User: What is the target, and where is the site?

Model: It is a Sandaracinus amylolyticus protein annotated as a MarR-family transcriptional regulator and GNAT acetyltransferase, possibly just one domain of it. The site combines helices and loops from the middle of the chain with a helix and tail near the C terminus.

User: The target sequence is: MTTSTTTVPTGERDALRLRASLQRVVRLSGALEPDRTACGLDLSPSHAHALMLLASAPERSLAPRDLAGALGLDKSSATRLVQRMTDAGHLEAARDAENARFVRLALTAKGARAARTVERASLERHARLVAAIPRRERARVLGAIEILAEAMAAVPPGGEG

The starting nanobody is: QVQLVETGGGLVQPGGSLRLSCAASGFISYEHYIGWARQVPGKGLEWVSYISSSGLTRYQDSVKGRFTISRDNAKSTVYLQMNSLKPEDTAVYYCATFLLLRRGRLLPLSWGQGTQVTVSS

This is the structural model for those sequences.
Amino acid sequence: MTTSTTTVPTGERDALRLRASLQRVVRLSGALEPDRTACGLDLSPSHAHALMLLASAPERSLAPRDLAGALGLDKSSATRLVQRMTDAGHLEAARDAENARFVRLALTAKGARAARTVERASLERHARLVAAIPRRERARVLGAIEILAEAMAAVPPGGEG
Amino acid sequence: QVQLVETGGGLVQPGGSLRLSCAASGFISYEHYIGWARQVPGKGLEWVSYISSSGLTRYQDSVKGRFTISRDNAKSTVYLQMNSLKPEDTAVYYCATFLLLRRGRLLPLSWGQGTQVTVSS
């Protein structure tokens, strides 16, 4: 009976490979740039993402904690984002229809128009990226990313709640 | 915007089966999951099962092995096949779309009207 001799156990090797792959994707996406704009628009990536999330939400609104959670932002970062969106005329506070003690964050008409612009630009950018993937590999890539996202949701980093 | 319509609920004896259908219209983002939540009498809403745009499925532990979620892209319909039904499965079942958040939280975005499932001898 023979055993494979390696310097790194198989499970540890897979962990190192995943870490390297994720680090590469993050770097190549431009996500580490401190002043990065979304798809060439005059908006931060989080501002653009928030517009798209709200546009697809019921009544184009979300509770503040749900917006923060959906974007993966802590409270202070979410507060700053909400302020920037409000100052831009994209967002307003509204009373929750079912419980007036709670506030919902809703897109304004200007915010909804901005969301459509962001959606178009985002789609164009991602279409170019998909075109750079060999056609026969596209389904595999998209499926793999979805599996990874599921795993990330099930095993949150640092025991965050 | 997105509209979800459930059918297939009813009264069934313990051990029986039902198949719920959810017809979807409108655009559902590929980021969103579609599936089923249920309102159990005297308790809050709880998720049951969901399926992604690529067919990835998840089930609550209490229904695993008994329930099967599937989709028919041609009909824009999601199904929940419920076998070996128990009185504890009695609930109003809602079709919903979800955003998946950290710690496995599901943020519901769109809901159907619900369909009653009653499991009673």

How should I read the comparisons?

Model: Every structure is predicted, and every verdict on binding is computed from those structures, not measured. Each nanobody mutant is compared with the parent, the best design so far. Numbering runs sequentially along each chain, without an antibody scheme.

User: What happens with alanine in place of Leu100 and tryptophan in place of Leu107, both in CDR3?

Model: Computed binding goes down sharply. In the parent, Leu100 rests against the target's Glu150 and Ala153, and Leu107 against its Asp66. The mutant cannot be placed reliably, so either the lost bulk at 100 or the added bulk at 107 could be responsible.

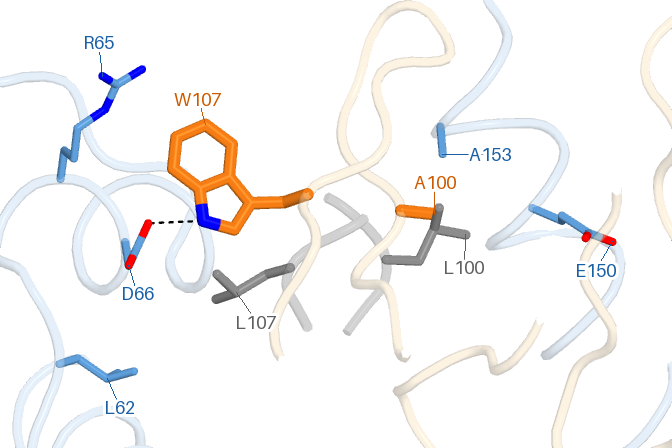
Alanine at 100 and tryptophan at 107 near target Asp66, Glu150 and Ala153, with old side chains gray, new ones orange and target residues blue. Dashes in these pictures mark polar contacts in a single prediction; some don't hold up in repeat predictions, and the text doesn't count them.

User: And tryptophan in place of Leu100, with isoleucine in place of Leu109, also in CDR3?

Model: This mutant is less likely to bind, by the model. Its position is uncertain too. Tryptophan may crowd the space by target Glu150 and Ala153, or isoleucine may fit poorly where Leu109 meets target Pro58.

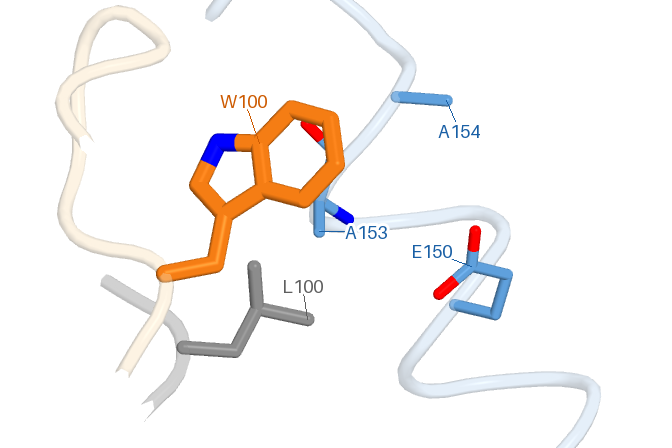
Tryptophan in place of Leu100, with target Glu150, Ala153 and Ala154.

User: What about tyrosine in place of Ser54 in CDR2 and phenylalanine in place of Leu101 in CDR3?

Model: That is a predicted loss. Tyr54 lies against target Leu142 and Glu146 but gives up serine's hydrogen bond to Glu146. Phe101 keeps leucine's contacts with target Gly69 and Ala70 and adds Asp66. The extra packing may not repay the lost bond, though neither edit appears alone.

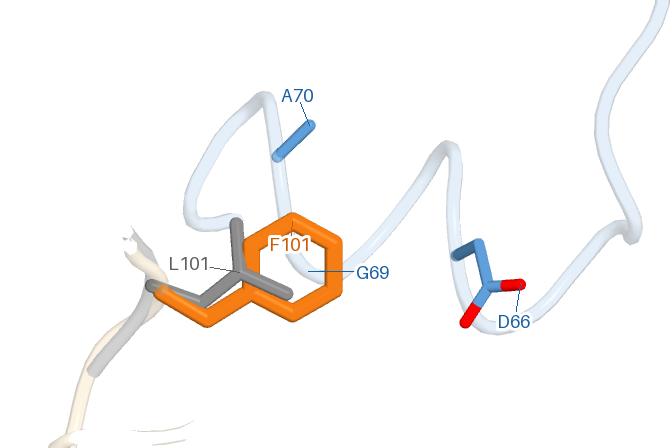
Phenylalanine in place of Leu101, with target Asp66, Gly69 and Ala70.

User: How about leucine in place of Tyr33 in CDR1 and lysine in place of Arg58 in CDR2?

Model: Computed binding holds about steady. Tyr33 hydrogen-bonds to target Glu150 and Arg58 forms a salt bridge with it, whereas their replacements only graze it. The nanobody's Tyr50 now supplies a hydrogen bond and packing there, which may compensate.

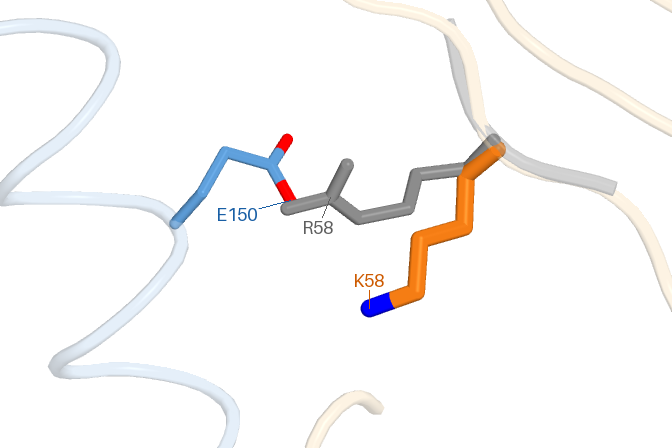
Lysine in place of Arg58, with target Glu150.

User: What does histidine in place of Arg103 in CDR3 do?

Model: It brings no clear predicted gain or loss. The backbone hydrogen bond to target Ala153 survives, as suits a bond that needs no particular side chain. Histidine picks up target Pro157, while the nanobody's Arg102 loses touch with target Gly72.

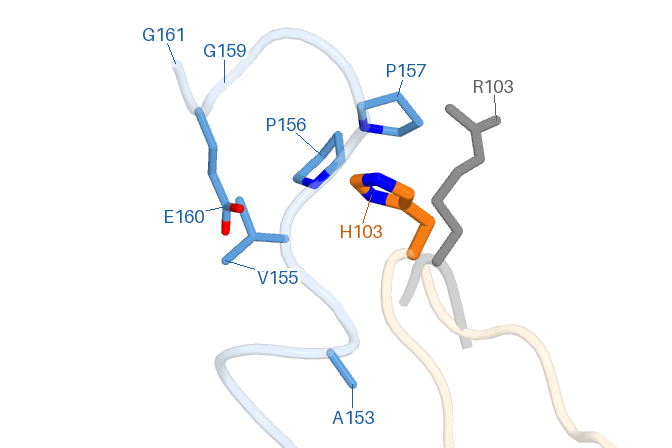
Histidine in place of Arg103, with target Ala153, Pro156 and Pro157.

User: And glutamate in place of Leu109?

Model: Computed binding goes down. Leucine's contact with target Pro58 is nonpolar, and a charged carboxylate probably suits that surface poorly. This remains an inference, since the mutant has no dependable docked arrangement.

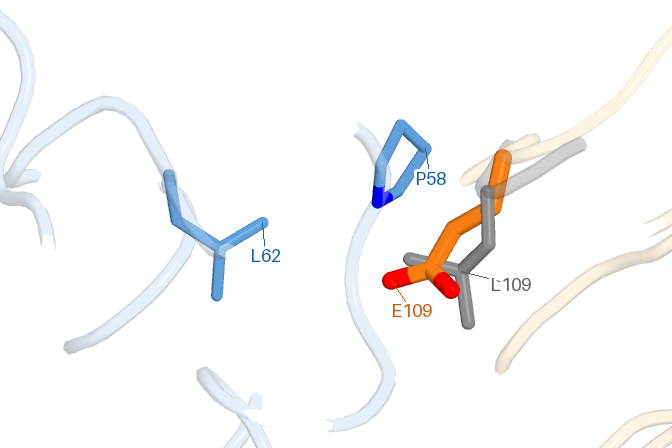
Glutamate in place of Leu109, with target Pro58 and Leu62.

User: What about glycine in place of Leu101 and proline in place of Arg105, both in CDR3?

Model: The predicted loss is large. Glycine has no side chain to cover target Gly69 and Ala70, and proline cannot make arginine's salt bridge to target Asp66. Both could also alter the loop's shape. With no trustworthy placement, their effects cannot be separated.

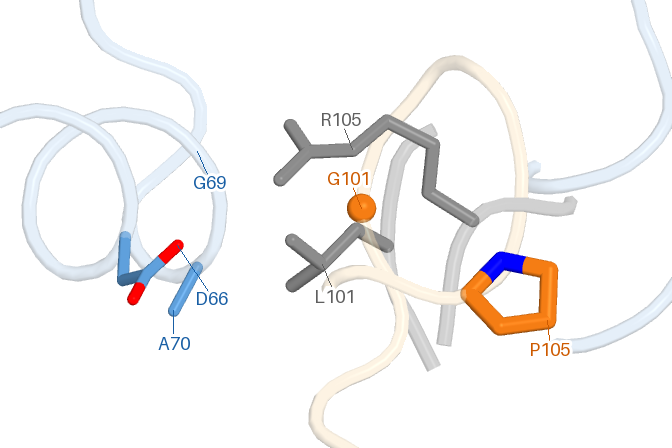
Glycine at 101 and proline at 105, with target Asp66, Gly69 and Ala70.

User: How does lysine in place of Arg103 fare?

Model: It is about as likely to bind as the parent, by the model. Like histidine, it retains the backbone bond to target Ala153 and reaches Pro157. Arginine itself seems dispensable here, and touching Pro157 appears insufficient for a gain.

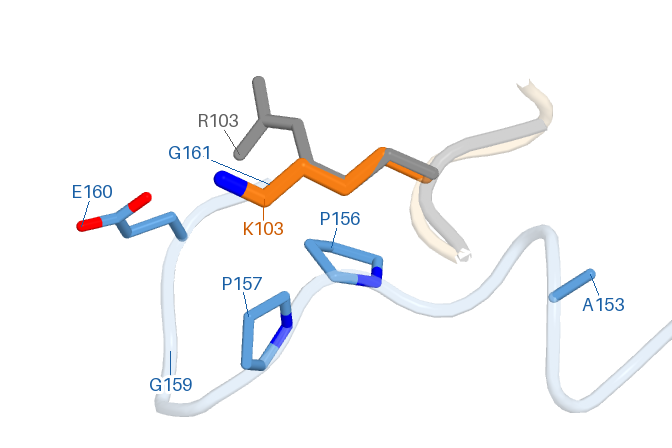
Lysine in place of Arg103, with target Ala153, Pro156 and Pro157.

User: And asparagine in place of Arg58, with tyrosine in place of Leu99 in CDR3?

Model: The model rates this mutant less likely to bind. Short, neutral asparagine cannot form the salt bridge to target Glu150, and tyrosine may be too large where leucine meets target Ala70. No firm pose emerges, and the earlier lysine mutant loses that bridge without penalty, so the cause stays open.

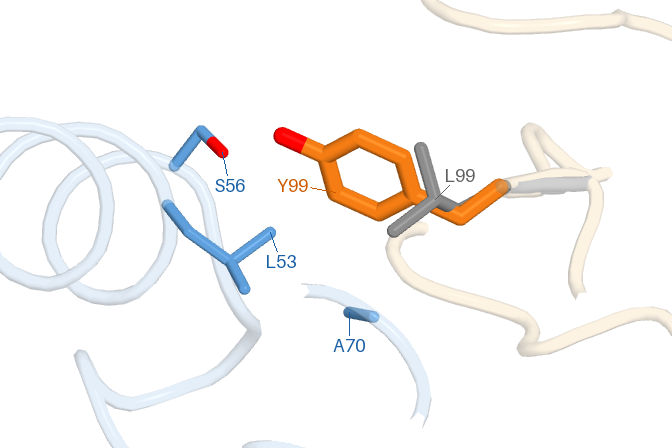
Tyrosine in place of Leu99, with target Leu53, Ser56 and Ala70.

User: What about tyrosine in place of Arg103 and arginine in place of its neighbor Gly104?

Model: Computed binding goes up, and this mutant becomes the parent. Both positions keep their backbone bonds to target Ala153. Tyr103 lies against target Pro156 and Pro157, a natural pairing of aromatic and proline rings. Arg104 adds a salt bridge to target Glu150 and contact with Ala154. Either edit, or both, could account for the gain.

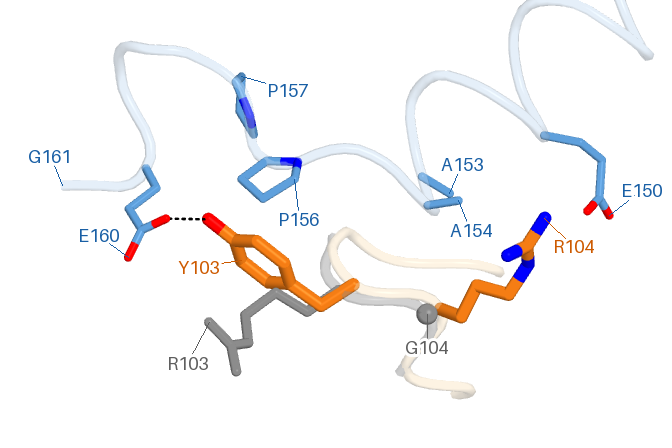
Tyrosine at 103 and arginine at 104, with target Glu150, Ala153, Ala154, Pro156 and Pro157.

User: What happens with isoleucine in place of Leu56 in CDR2?

Model: Computed binding is essentially unchanged, so leucine stays. In this parent it touches target Glu146 and Glu150, while isoleucine touches Glu146 and Ile147. The similar side chains seem to trade one patch for another.

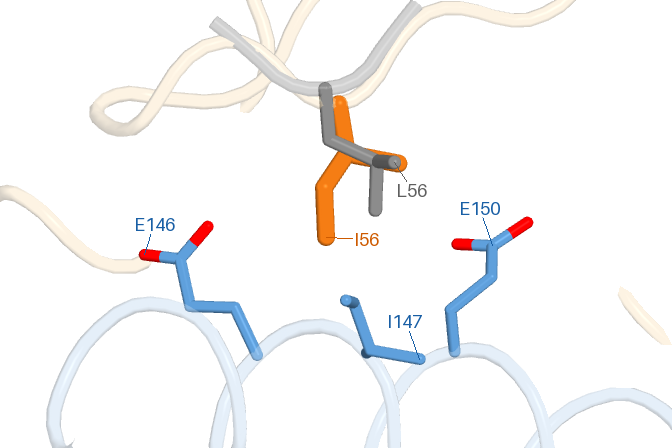
Isoleucine in place of Leu56, with target Glu146, Ile147 and Glu150.

User: And isoleucine in place of Leu101?

Model: The prediction comes out about level, and the edit is not kept. Isoleucine still meets target Gly69 but no longer Ala70, suggesting that this second contact is not essential.

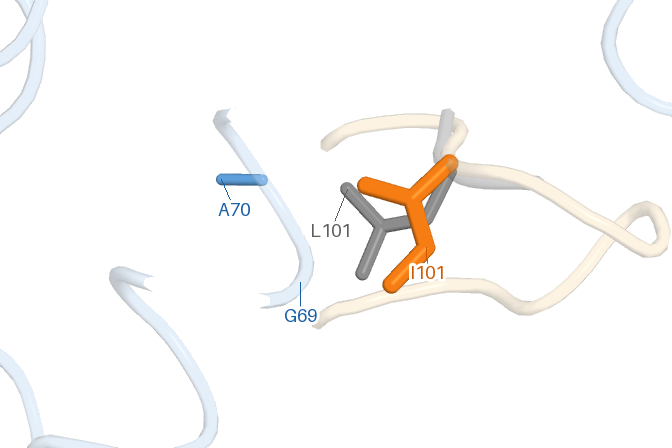
Isoleucine in place of Leu101, with target Gly69 and Ala70.

User: How about tyrosine in place of Ser53 in CDR2?

Model: That is a predicted gain, and it carries forward into the parent. Both serine and tyrosine only brush target Glu146, so the contacts do not explain the improvement.

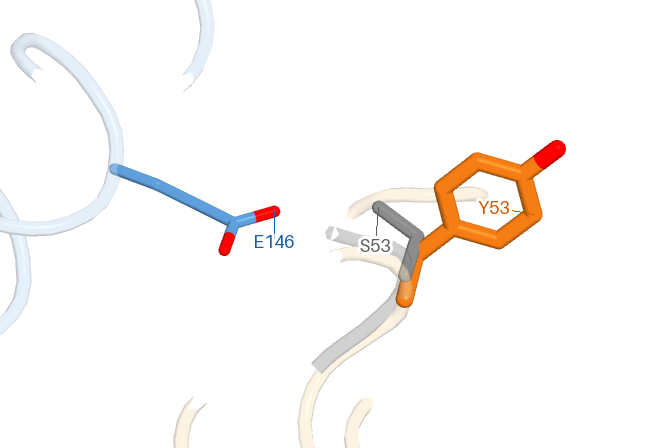
Tyrosine in place of Ser53, with target Glu146.

User: What does leucine in place of Tyr30 in CDR1 do?

Model: It makes binding less likely, by the model. Neither residue touches the target consistently, and the loss comes despite the nanobody's Tyr50 gaining a hydrogen bond to target Glu150 and Arg58 settling against it. Tyr30 might support the loop's shape, but the contacts give no answer.

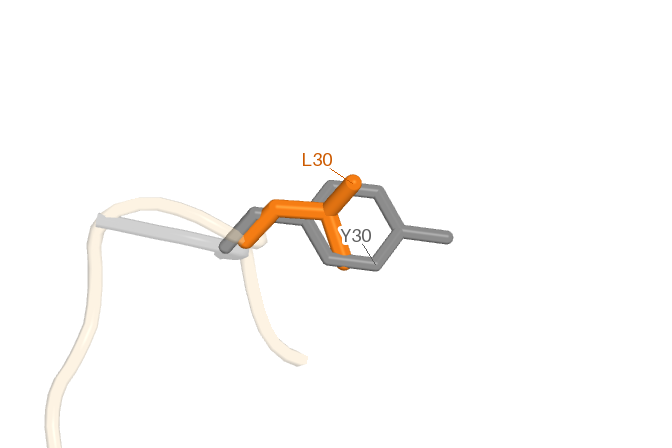
Leucine in place of Tyr30, with no target residue close enough to draw.

User: And threonine in place of Leu101, with tryptophan in place of Tyr103?

Model: Computed binding goes down steeply. Thr101 touches target Gly69 but loses Ala70. Trp103 keeps target Ala153 and Pro157 but loses Pro156, while the nanobody's Arg58 gains packing against target Glu150. Isoleucine at 101 also loses Ala70, without harm, so threonine's smaller, polar side chain or tryptophan's fit is a likelier cause.

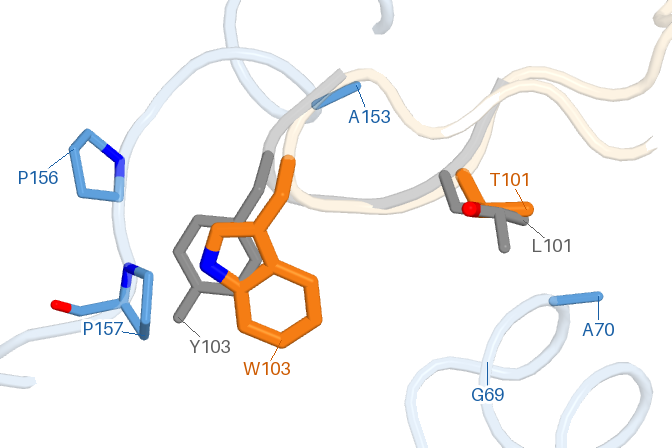
Threonine at 101 and tryptophan at 103, with target Gly69, Ala70, Ala153, Pro156 and Pro157.

User: What about leucine in place of Ile34 in CDR1 and methionine in place of Leu109?

Model: This mutant is more likely to bind, by the model, and becomes the parent. Position 34 has no lasting target contact either way. Flexible, nonpolar Met109 meets target Ala57 instead of Pro58. Elsewhere, the nanobody's Tyr50 gains a hydrogen bond to target Glu150 and Arg104 leans on target Ala153, while Leu56 leaves target Glu146 and Ile147. Neither edit can be credited alone.

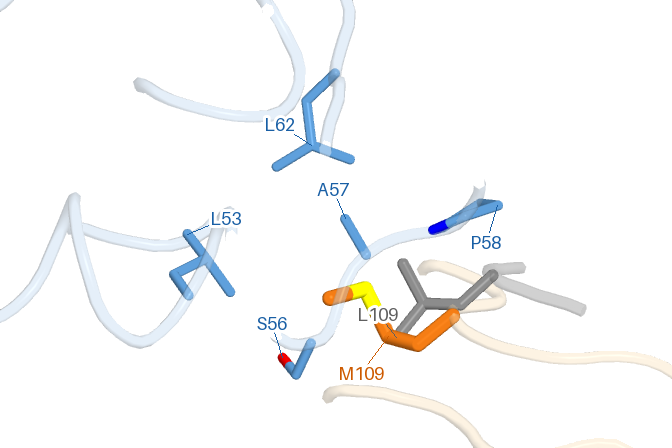
Methionine in place of Leu109, with target Ala57, Pro58 and Leu62.

User: Which design is best overall?

Model: That last mutant, carrying Leu34, Tyr53, Tyr103, Arg104 and Met109. It is a large predicted gain over the start, although confidence in its interface is only moderate.

Its sequence is: QVQLVETGGGLVQPGGSLRLSCAASGFISYEHYLGWARQVPGKGLEWVSYISYSGLTRYQDSVKGRFTISRDNAKSTVYLQMNSLKPEDTAVYYCATFLLLRYRRLLPMSWGQGTQVTVSS

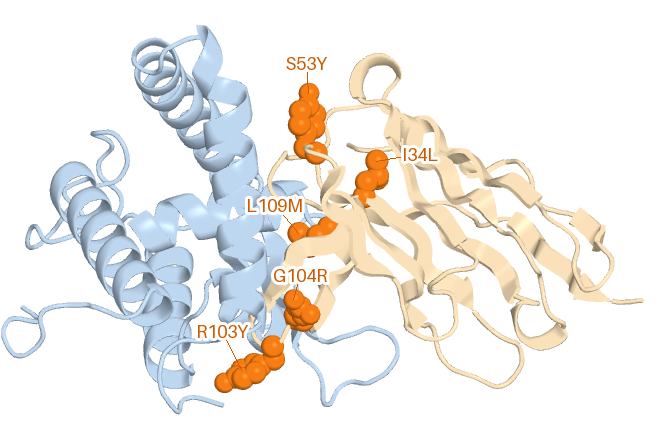
The whole final complex, with the target pale blue, the nanobody pale orange and side chains that differ from the start as orange spheres.

User: What does this target want from a binder?

Model: The predictions favor hydrogen-bond donors and positive charges facing its acidic residues. The nanobody's Ser52 and Ser54 bond to target Glu146; Tyr50, Arg58 and Arg104 engage target Glu150; and Arg105 pairs with target Asp66.

In CDR3, they favor backbone bonds from positions 103 and 104 to target Ala153, with Tyr103 against target Pro156 and bonded to the backbone of Gly161. Arg102 lies along target Gly72, Pro156 and Pro157. Medium-sized nonpolar side chains do the remaining packing: leucine at 100 and 107, leucine or isoleucine at 101 and at CDR2's 56, and methionine or leucine at 109. Tyrosines at 30 and 53 are also favored, for reasons the contacts leave unclear.

The clearest edits to avoid are glutamate at 109 and leucine at 30. The predictions also discourage much smaller or larger residues at 100 and 101, tyrosine at 54 or 99, tryptophan at 103 or 107 and proline at 105, though those warnings come only from paired edits.